The surface that this nanobody covers on its target, a Lysobacter response regulator, is formed by a helix near the N-terminus and by a loop and the start of a helix near the C-terminus.

Target sequence: MRLLIVEDELPLAEVMAAGLEASGYHVWHTDNVSHAIALADEHRFDCAVLDVELGQQSGCEVADHLVAIKLPFFFATGAGDGAIPARLAAYSVLAKPFTLAKLVSFIERIATPQ

Starting nanobody: QVQLQESGGGLVQAGGSLRLSCAASGTSEDFILMGWYRQAPGKEREFVATISLAGRTNYADSVKGRFTISRDNAKNTVYLQMNSLKPEDTAVYYCAVPDLETISPSSSYYYWGQGTQVTVSS

Structure prediction before any mutation:
Amino acid sequence: MRLLIVEDELPLAEVMAAGLEASGYHVWHTDNVSHAIALADEHRFDCAVLDVELGQQSGCEVADHLVAIKLPFFFATGAGDGAIPARLAAYSVLAKPFTLAKLVSFIERIATPQ
Amino acid sequence: QVQLQESGGGLVQAGGSLRLSCAASGTSEDFILMGWYRQAPGKEREFVATISLAGRTNYADSVKGRFTISRDNAKNTVYLQMNSLKPEDTAVYYCAVPDLETISPSSSYYYWGQGTQVTVSS
Repeated sequence: MRLLIVEDELPLAEVMAAGLEASGYHVWHTDNVSHAIALADEHRFDCAVLDVELGQQSGCEVADHLVAIKLPFFFATGAGDGAIPARLAAYSVLAKPFTLAKLVSFIERIATPQ
Repeated sequence: QVQLQESGGGLVQAGGSLRLSCAASGTSEDFILMGWYRQAPGKEREFVATISLAGRTNYADSVKGRFTISRDNAKNTVYLQMNSLKPEDTAVYYCAVPDLETISPSSSYYYWGQGTQVTVSS
């Protein structure tokens, strides 16, 4: 299973990537909107995990693109900061802090066809 | 409980080299990510390097090309080879592993060693 992580806090991205690799996933990560969109267009991912706040950028811009190409995703965000706009309110949110087990359970639920 | 024990610090002339070691023990897990941080007097703790269980490495820009992180998975030990040392590398160096039960951007969710002093003289 191929995963895209979009996260600008490098220590957090490294923990997520290392944990998911140890769980048997193939993981790509990036810290910005344009690179995330380029990766999503170039590779076939099964799921993406998006931080809402990417420094001065918004992960919601990545989400809009992923909706258009039908790539499953969910948000990972801090307790209520960086409100998700109404157009994206139906998508799942994993609250920080989280466990590796909970991260994996979100991926398994969201990446699986319905 | 995780325990981390650093060693290998010391006093060295500018341009010299040191090799730091950190042995991890406690849980039976493989320590999927291990890292080095440093704190100079009066400054905040800063990232130096990480290495994953799979061997993926990352470095701070300030140490790229001079420092090399490696690990011995059989011993749960991480190493930092520091070459071409500069006075600005003077700091207490800390070994760190994340707490996988609480994944967060906060350093409060990491296990830390006691630190080992590195002093680089002019």

All structures, and all gains, losses and neutral effects, are computed rather than measured. Numbering is sequential along each chain, not by an antibody scheme, and mutations are always in the binder.

Initially, binder Ile32, Leu33 and Pro98 cover target Glu14, Val15 and Ala18, while Arg56 forms a salt bridge with target Glu21. In CDR3, Leu100 and Ile103 make backbone hydrogen bonds to target Leu100 and Phe98, respectively. Each mutant is made from and compared with the reference, the best design so far.

Ser104Phe, in CDR3, is predicted to be harmful. The serine rests against target Pro97, whereas the mutant cannot be placed reliably on the target. The ring may be too bulky for this site.

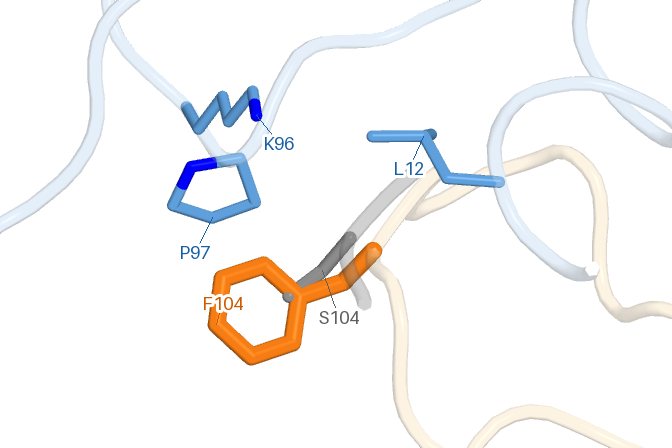
Ser104Phe beside target Leu12, Lys96 and Pro97, with the old side chain gray, the new one orange and target residues blue. Each close-up shows one of several predicted models, with close polar atoms joined by dashes; the text follows the consensus of the predictions, so the two can differ.

Ala54Val, Thr102Ala and Ser104Phe together are predicted to be very damaging. In the reference, Ala54 in CDR2 grazes target Glu21, and the other two residues lie against target Pro97. No dependable binding mode emerges, and the two added mutations cannot be judged separately.

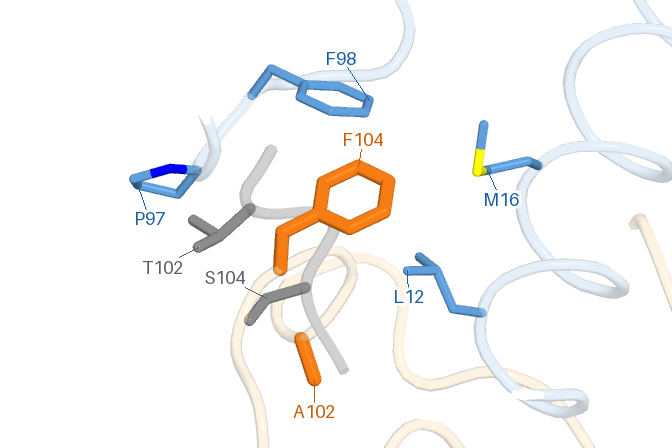
Ser104Phe and Thr102Ala with target Leu12, Met16, Pro97 and Phe98.

The mutant carrying Ser52Thr, Ala54Val and Tyr110Phe is predicted to be harmful. The original residues only brush the target helix and the mutant's placement is uncertain, so contacts do not explain the loss.

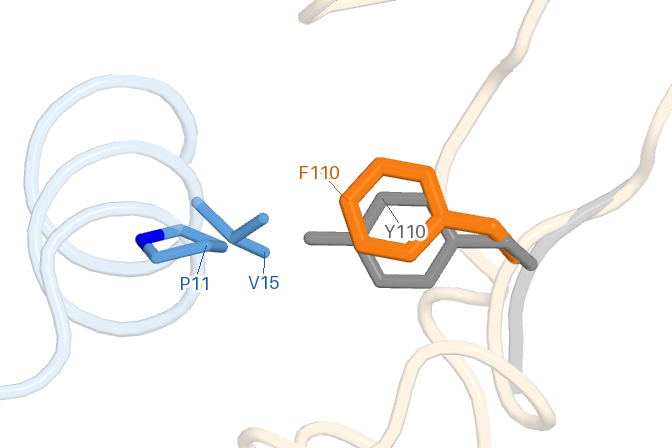
Tyr110Phe with target Pro11 and Val15.

Leu100Phe, in CDR3, is predicted to be helpful. The leucine offers only its backbone hydrogen bond to target Leu100. Phenylalanine keeps this bond and also settles against target Val15, Gly19 and Leu100, although binder Pro105 leaves target Glu9. Glycine has no side chain, so it probably leaves a hollow that the ring can cover. This mutant becomes the reference.

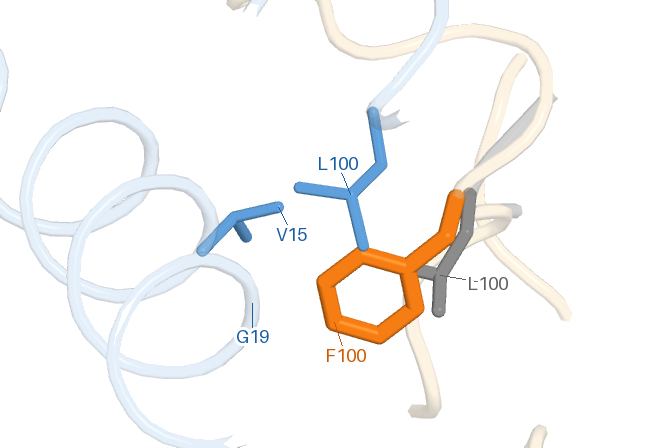
Binder Leu100Phe with target Val15, Gly19 and Leu100.

On this background, Ser104Phe is predicted to be severely damaging. The serine lightly touches target Leu12 and Pro97, and replacing it again leaves no credible complex, consistent with limited room.

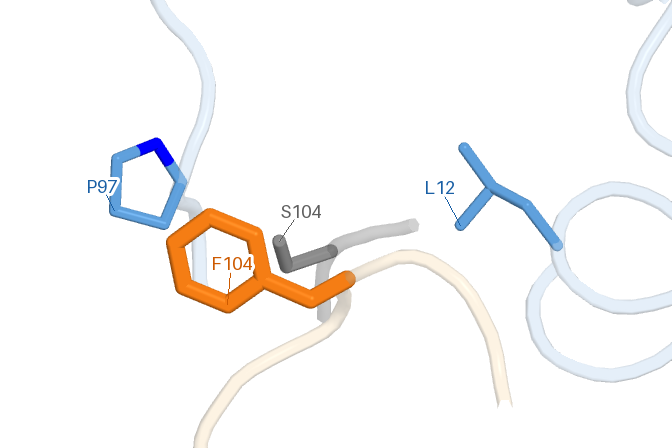
Ser104Phe with target Leu12 and Pro97.

Ser52Thr, in CDR2, is predicted to be harmless, with no clear gain. Either residue just skims target Ala18 and Glu21, so the extra methyl group seems to matter little. Binder Pro105 regains target Glu9 while Asn58 loses target Leu10. The reference is unchanged.

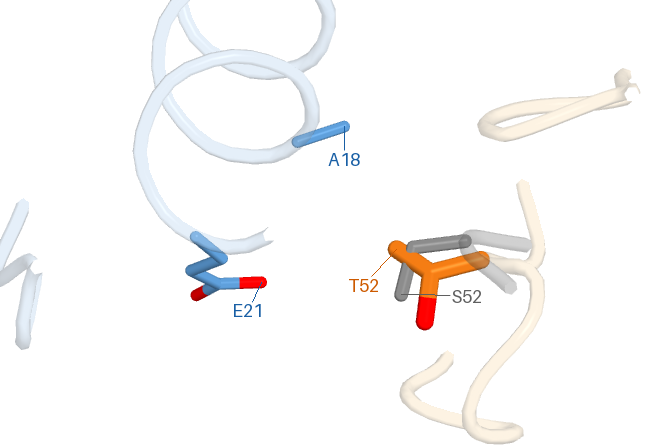
Ser52Thr with target Ala18 and Glu21.

The CDR3 mutation Pro105Val is predicted to be harmful. Valine retains the contact with target Leu12 and adds Pro11, but binder Phe100 no longer lies against target Leu100. The new contact may come at the cost of shifting the loop.

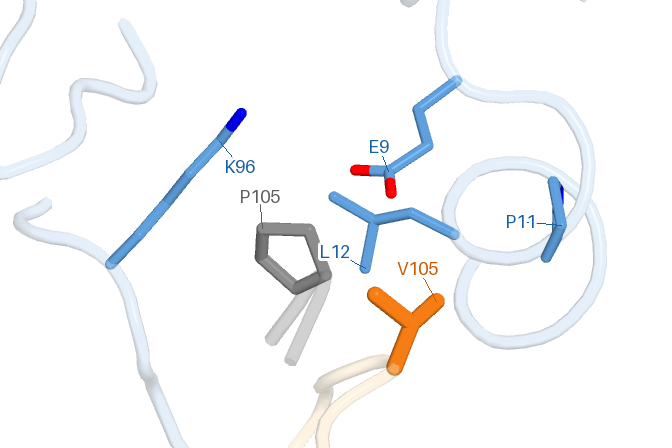
Pro105Val with target Glu9, Pro11, Leu12 and Lys96.

Combining Ser104Phe, Pro105Val and Tyr110Phe is predicted to be highly damaging. These CDR3 residues originally border target Pro11, Leu12, Val15 and Pro97, and the mutant has no reliable orientation. The first two mutations are each unfavorable alone, so Tyr110Phe need not be responsible.

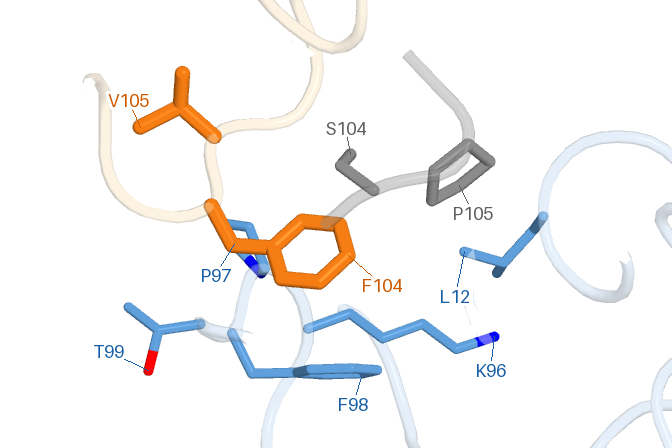
Ser104Phe and Pro105Val, overlaid on the reference pose, with target Leu12 and Lys96 through Thr99.

Ser107Gly is predicted to be harmful. Neither residue at this CDR3 position touches the target consistently, so contacts offer no explanation, though glycine might loosen the loop.

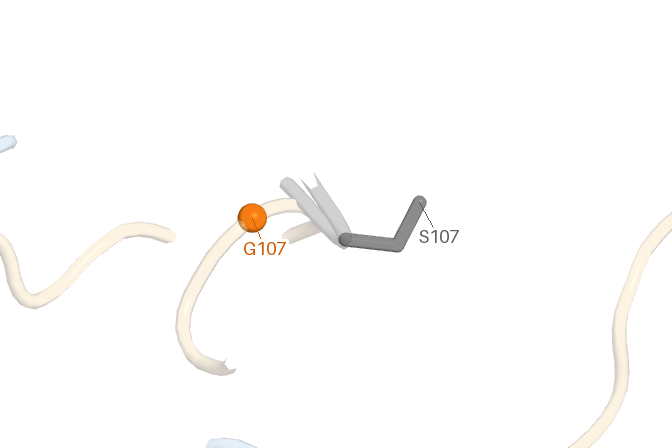
Ser107Gly, with no target residue near enough to draw.

Ile103Leu is predicted to be damaging. Leucine preserves the contacts with target Val15, Phe98 and Leu100 and also reaches Met16. However, binder Phe100 loses both its packing and its backbone bond with target Leu100, suggesting that isoleucine's branching helps seat the neighboring stretch of CDR3.

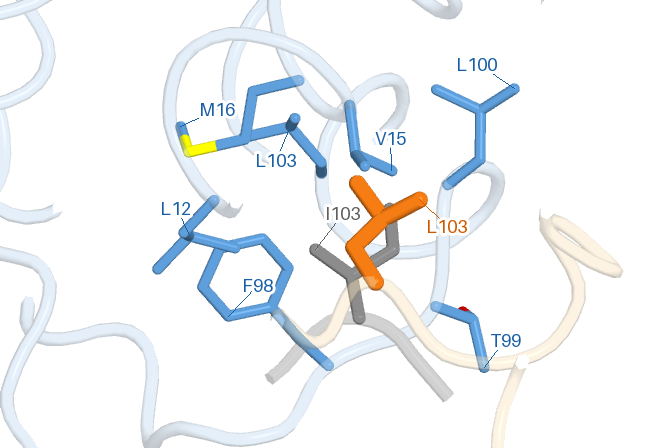
Ile103Leu with target residues including Val15, Met16, Phe98 and Leu100.

For Ser104Ile, the effect is predicted to be harmful. Isoleucine meets target Pro97 more fully than serine does, but binder Thr102 loses that proline and Phe100 disengages from target Leu100. As with phenylalanine, bulk here appears to disturb the loop.

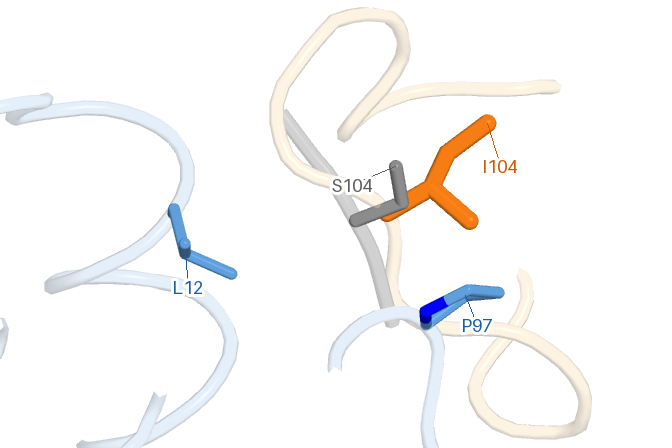
Ser104Ile with target Leu12 and Pro97.

Pro98Met, early in CDR3, is predicted to be very harmful. Proline sits against target Val15, whereas the methionine mutant finds no convincing placement. The compact, rigid ring may both fit the helix surface and shape the loop.

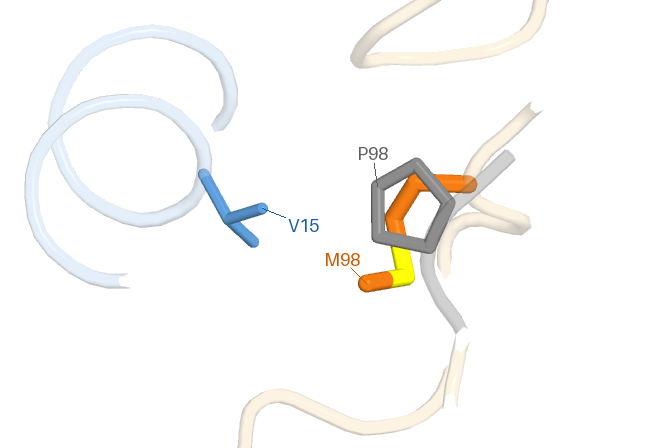
Pro98Met with target Val15.

Together, Ser52Asn, Arg56Lys and Phe100Leu are predicted to be damaging. Asn52 remains peripheral. Lysine, despite its positive charge, keeps neither arginine's salt bridge with target Glu21 nor its hydrogen bond to the target Val27 backbone. Leucine gives up the ring's packing on target Val15, Gly19 and Leu100. Undoing the earlier gain probably contributes, but the individual shares are unresolved.

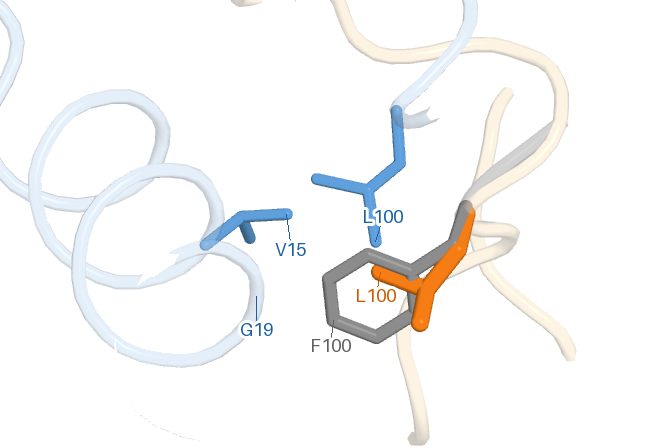
Binder Phe100Leu with target Val15, Gly19 and Leu100.

In CDR1, Leu33Ser is predicted to be severely harmful. Leucine spans target Glu14, Val15 and Ala18, while serine only hydrogen-bonds to Glu14. That bond and a closer contact between binder Ser52 and target Ala18 apparently cannot replace nonpolar coverage of the helix.

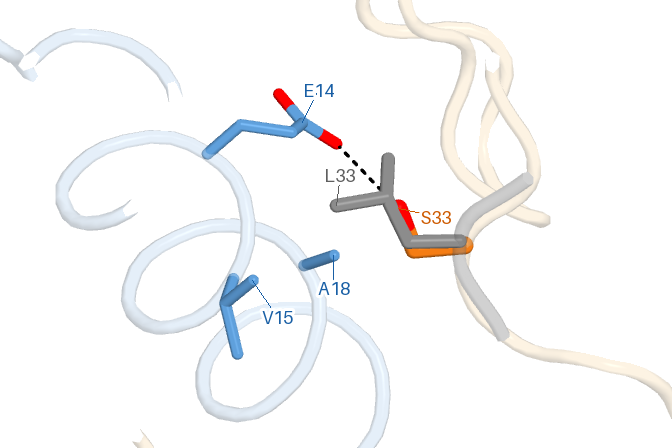
Leu33Ser with target Glu14, Val15 and Ala18.

The combination of Pro98Leu, Ile103Glu and Pro105Arg is predicted to be highly damaging. The original residues cover hydrophobic target Leu12, Val15, Phe98 and Leu100, and the mutant cannot be positioned with confidence. Burying a charge at binder position 103 is one plausible cause, although it is not tested alone.

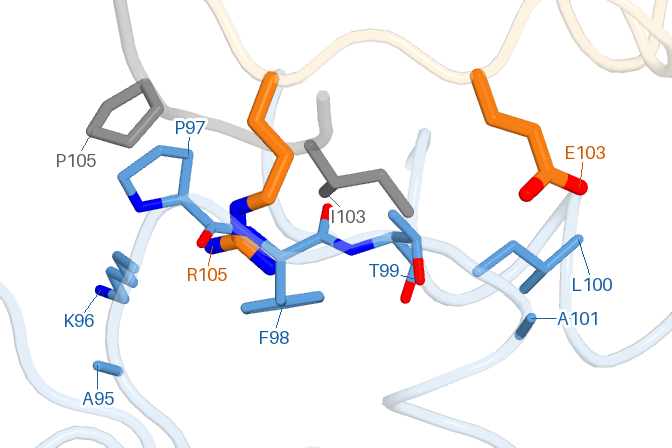
Ile103Glu and Pro105Arg, overlaid on the reference pose, with target Ala95 through Ala101.

Jointly, Arg56Thr, Thr102Ala and Pro105Glu are predicted to be advantageous. Thr56 forfeits the salt bridge with target Glu21, and Ala102 only grazes target Pro97 and Phe98. Glu105 keeps the contact with target Leu12, adds Glu9 and forms a salt bridge with Lys96. This pairing may outweigh repulsion from nearby target Glu7 and Asp51, though no single mutation can be credited. Elsewhere, binder Thr50 gains a hydrogen bond to target Glu14 and Asn58 loses target Leu10. All three mutations enter the reference.

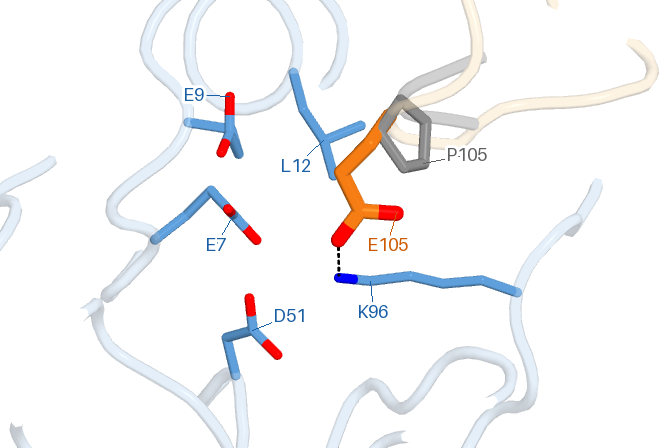
Pro105Glu with target Glu7, Glu9, Leu12, Asp51 and Lys96.

The reversion Thr56Arg is predicted to be helpful. Threonine scarcely reaches target Glu21, whereas the long, positive arginine restores the salt bridge. Binder Phe47 and Asn58 gain contacts with target Pro11 and Leu10, respectively, and the Thr50 hydrogen bond disappears. The preceding gain thus appears to arise despite Arg56Thr. This mutant becomes the reference.

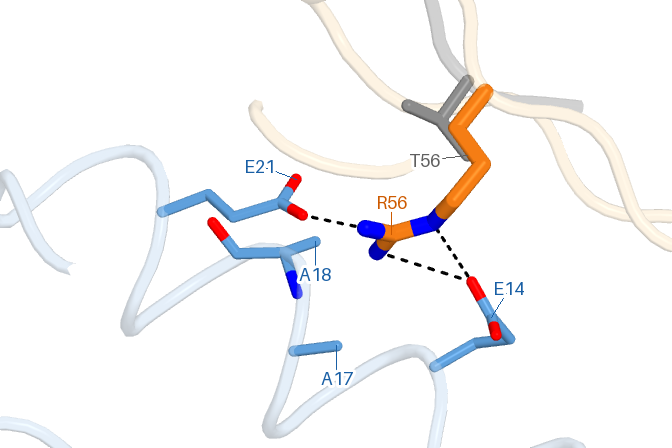
Thr56Arg with target Glu14, Ala17, Ala18 and Glu21.

In this setting, Ile103Leu is predicted to be very damaging. Leucine retains the backbone bond and packing with target Phe98 but loses Val15 and Leu100, and binder Leu33 parts from target Glu14. Again, shape seems to matter as well as hydrophobicity.

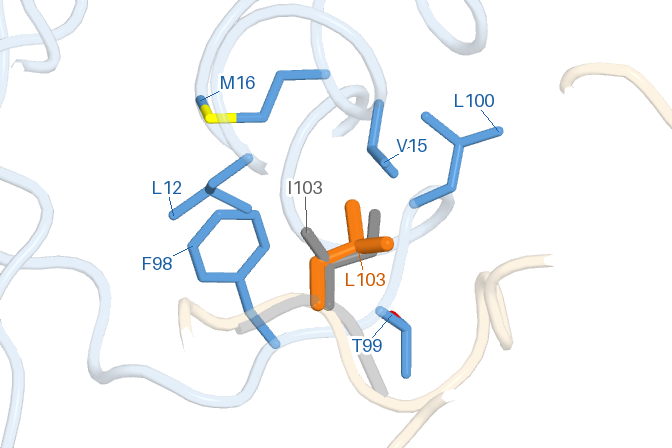
Ile103Leu with target Leu12, Val15, Met16, Phe98, Thr99 and Leu100.

The best design carries Leu100Phe, Thr102Ala and Pro105Glu, a combination predicted to be strongly advantageous over the start. Its interface is modelled with moderate confidence.

Final nanobody: QVQLQESGGGLVQAGGSLRLSCAASGTSEDFILMGWYRQAPGKEREFVATISLAGRTNYADSVKGRFTISRDNAKNTVYLQMNSLKPEDTAVYYCAVPDFEAISESSSYYYWGQGTQVTVSS

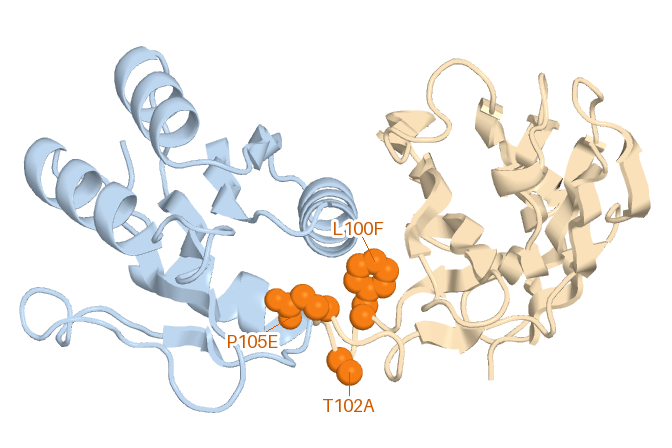
The final complex, with the target pale blue, the binder pale orange and side chains differing from the start as orange spheres.

The predictions favor a binder that covers the nonpolar surface around target Val15 with closely fitting side chains: Leu33, Pro98, the β-branched Ile103 and an aromatic Phe100 over target Gly19. They also favor keeping the CDR3 backbone bonded to target Phe98 and Leu100. Complementary charges flank this core, with binder Arg56 meeting target Glu21 and binder Glu105, supported only alongside Ala102, meeting target Lys96. Binder position 52 accepts serine or threonine. The changes to avoid in the binder are bulky residues at 104, serine at 33, methionine at 98, leucine at 103, valine at 105 and glycine at 107. An added contact is not expected to help if it pulls Phe100 away from target Leu100.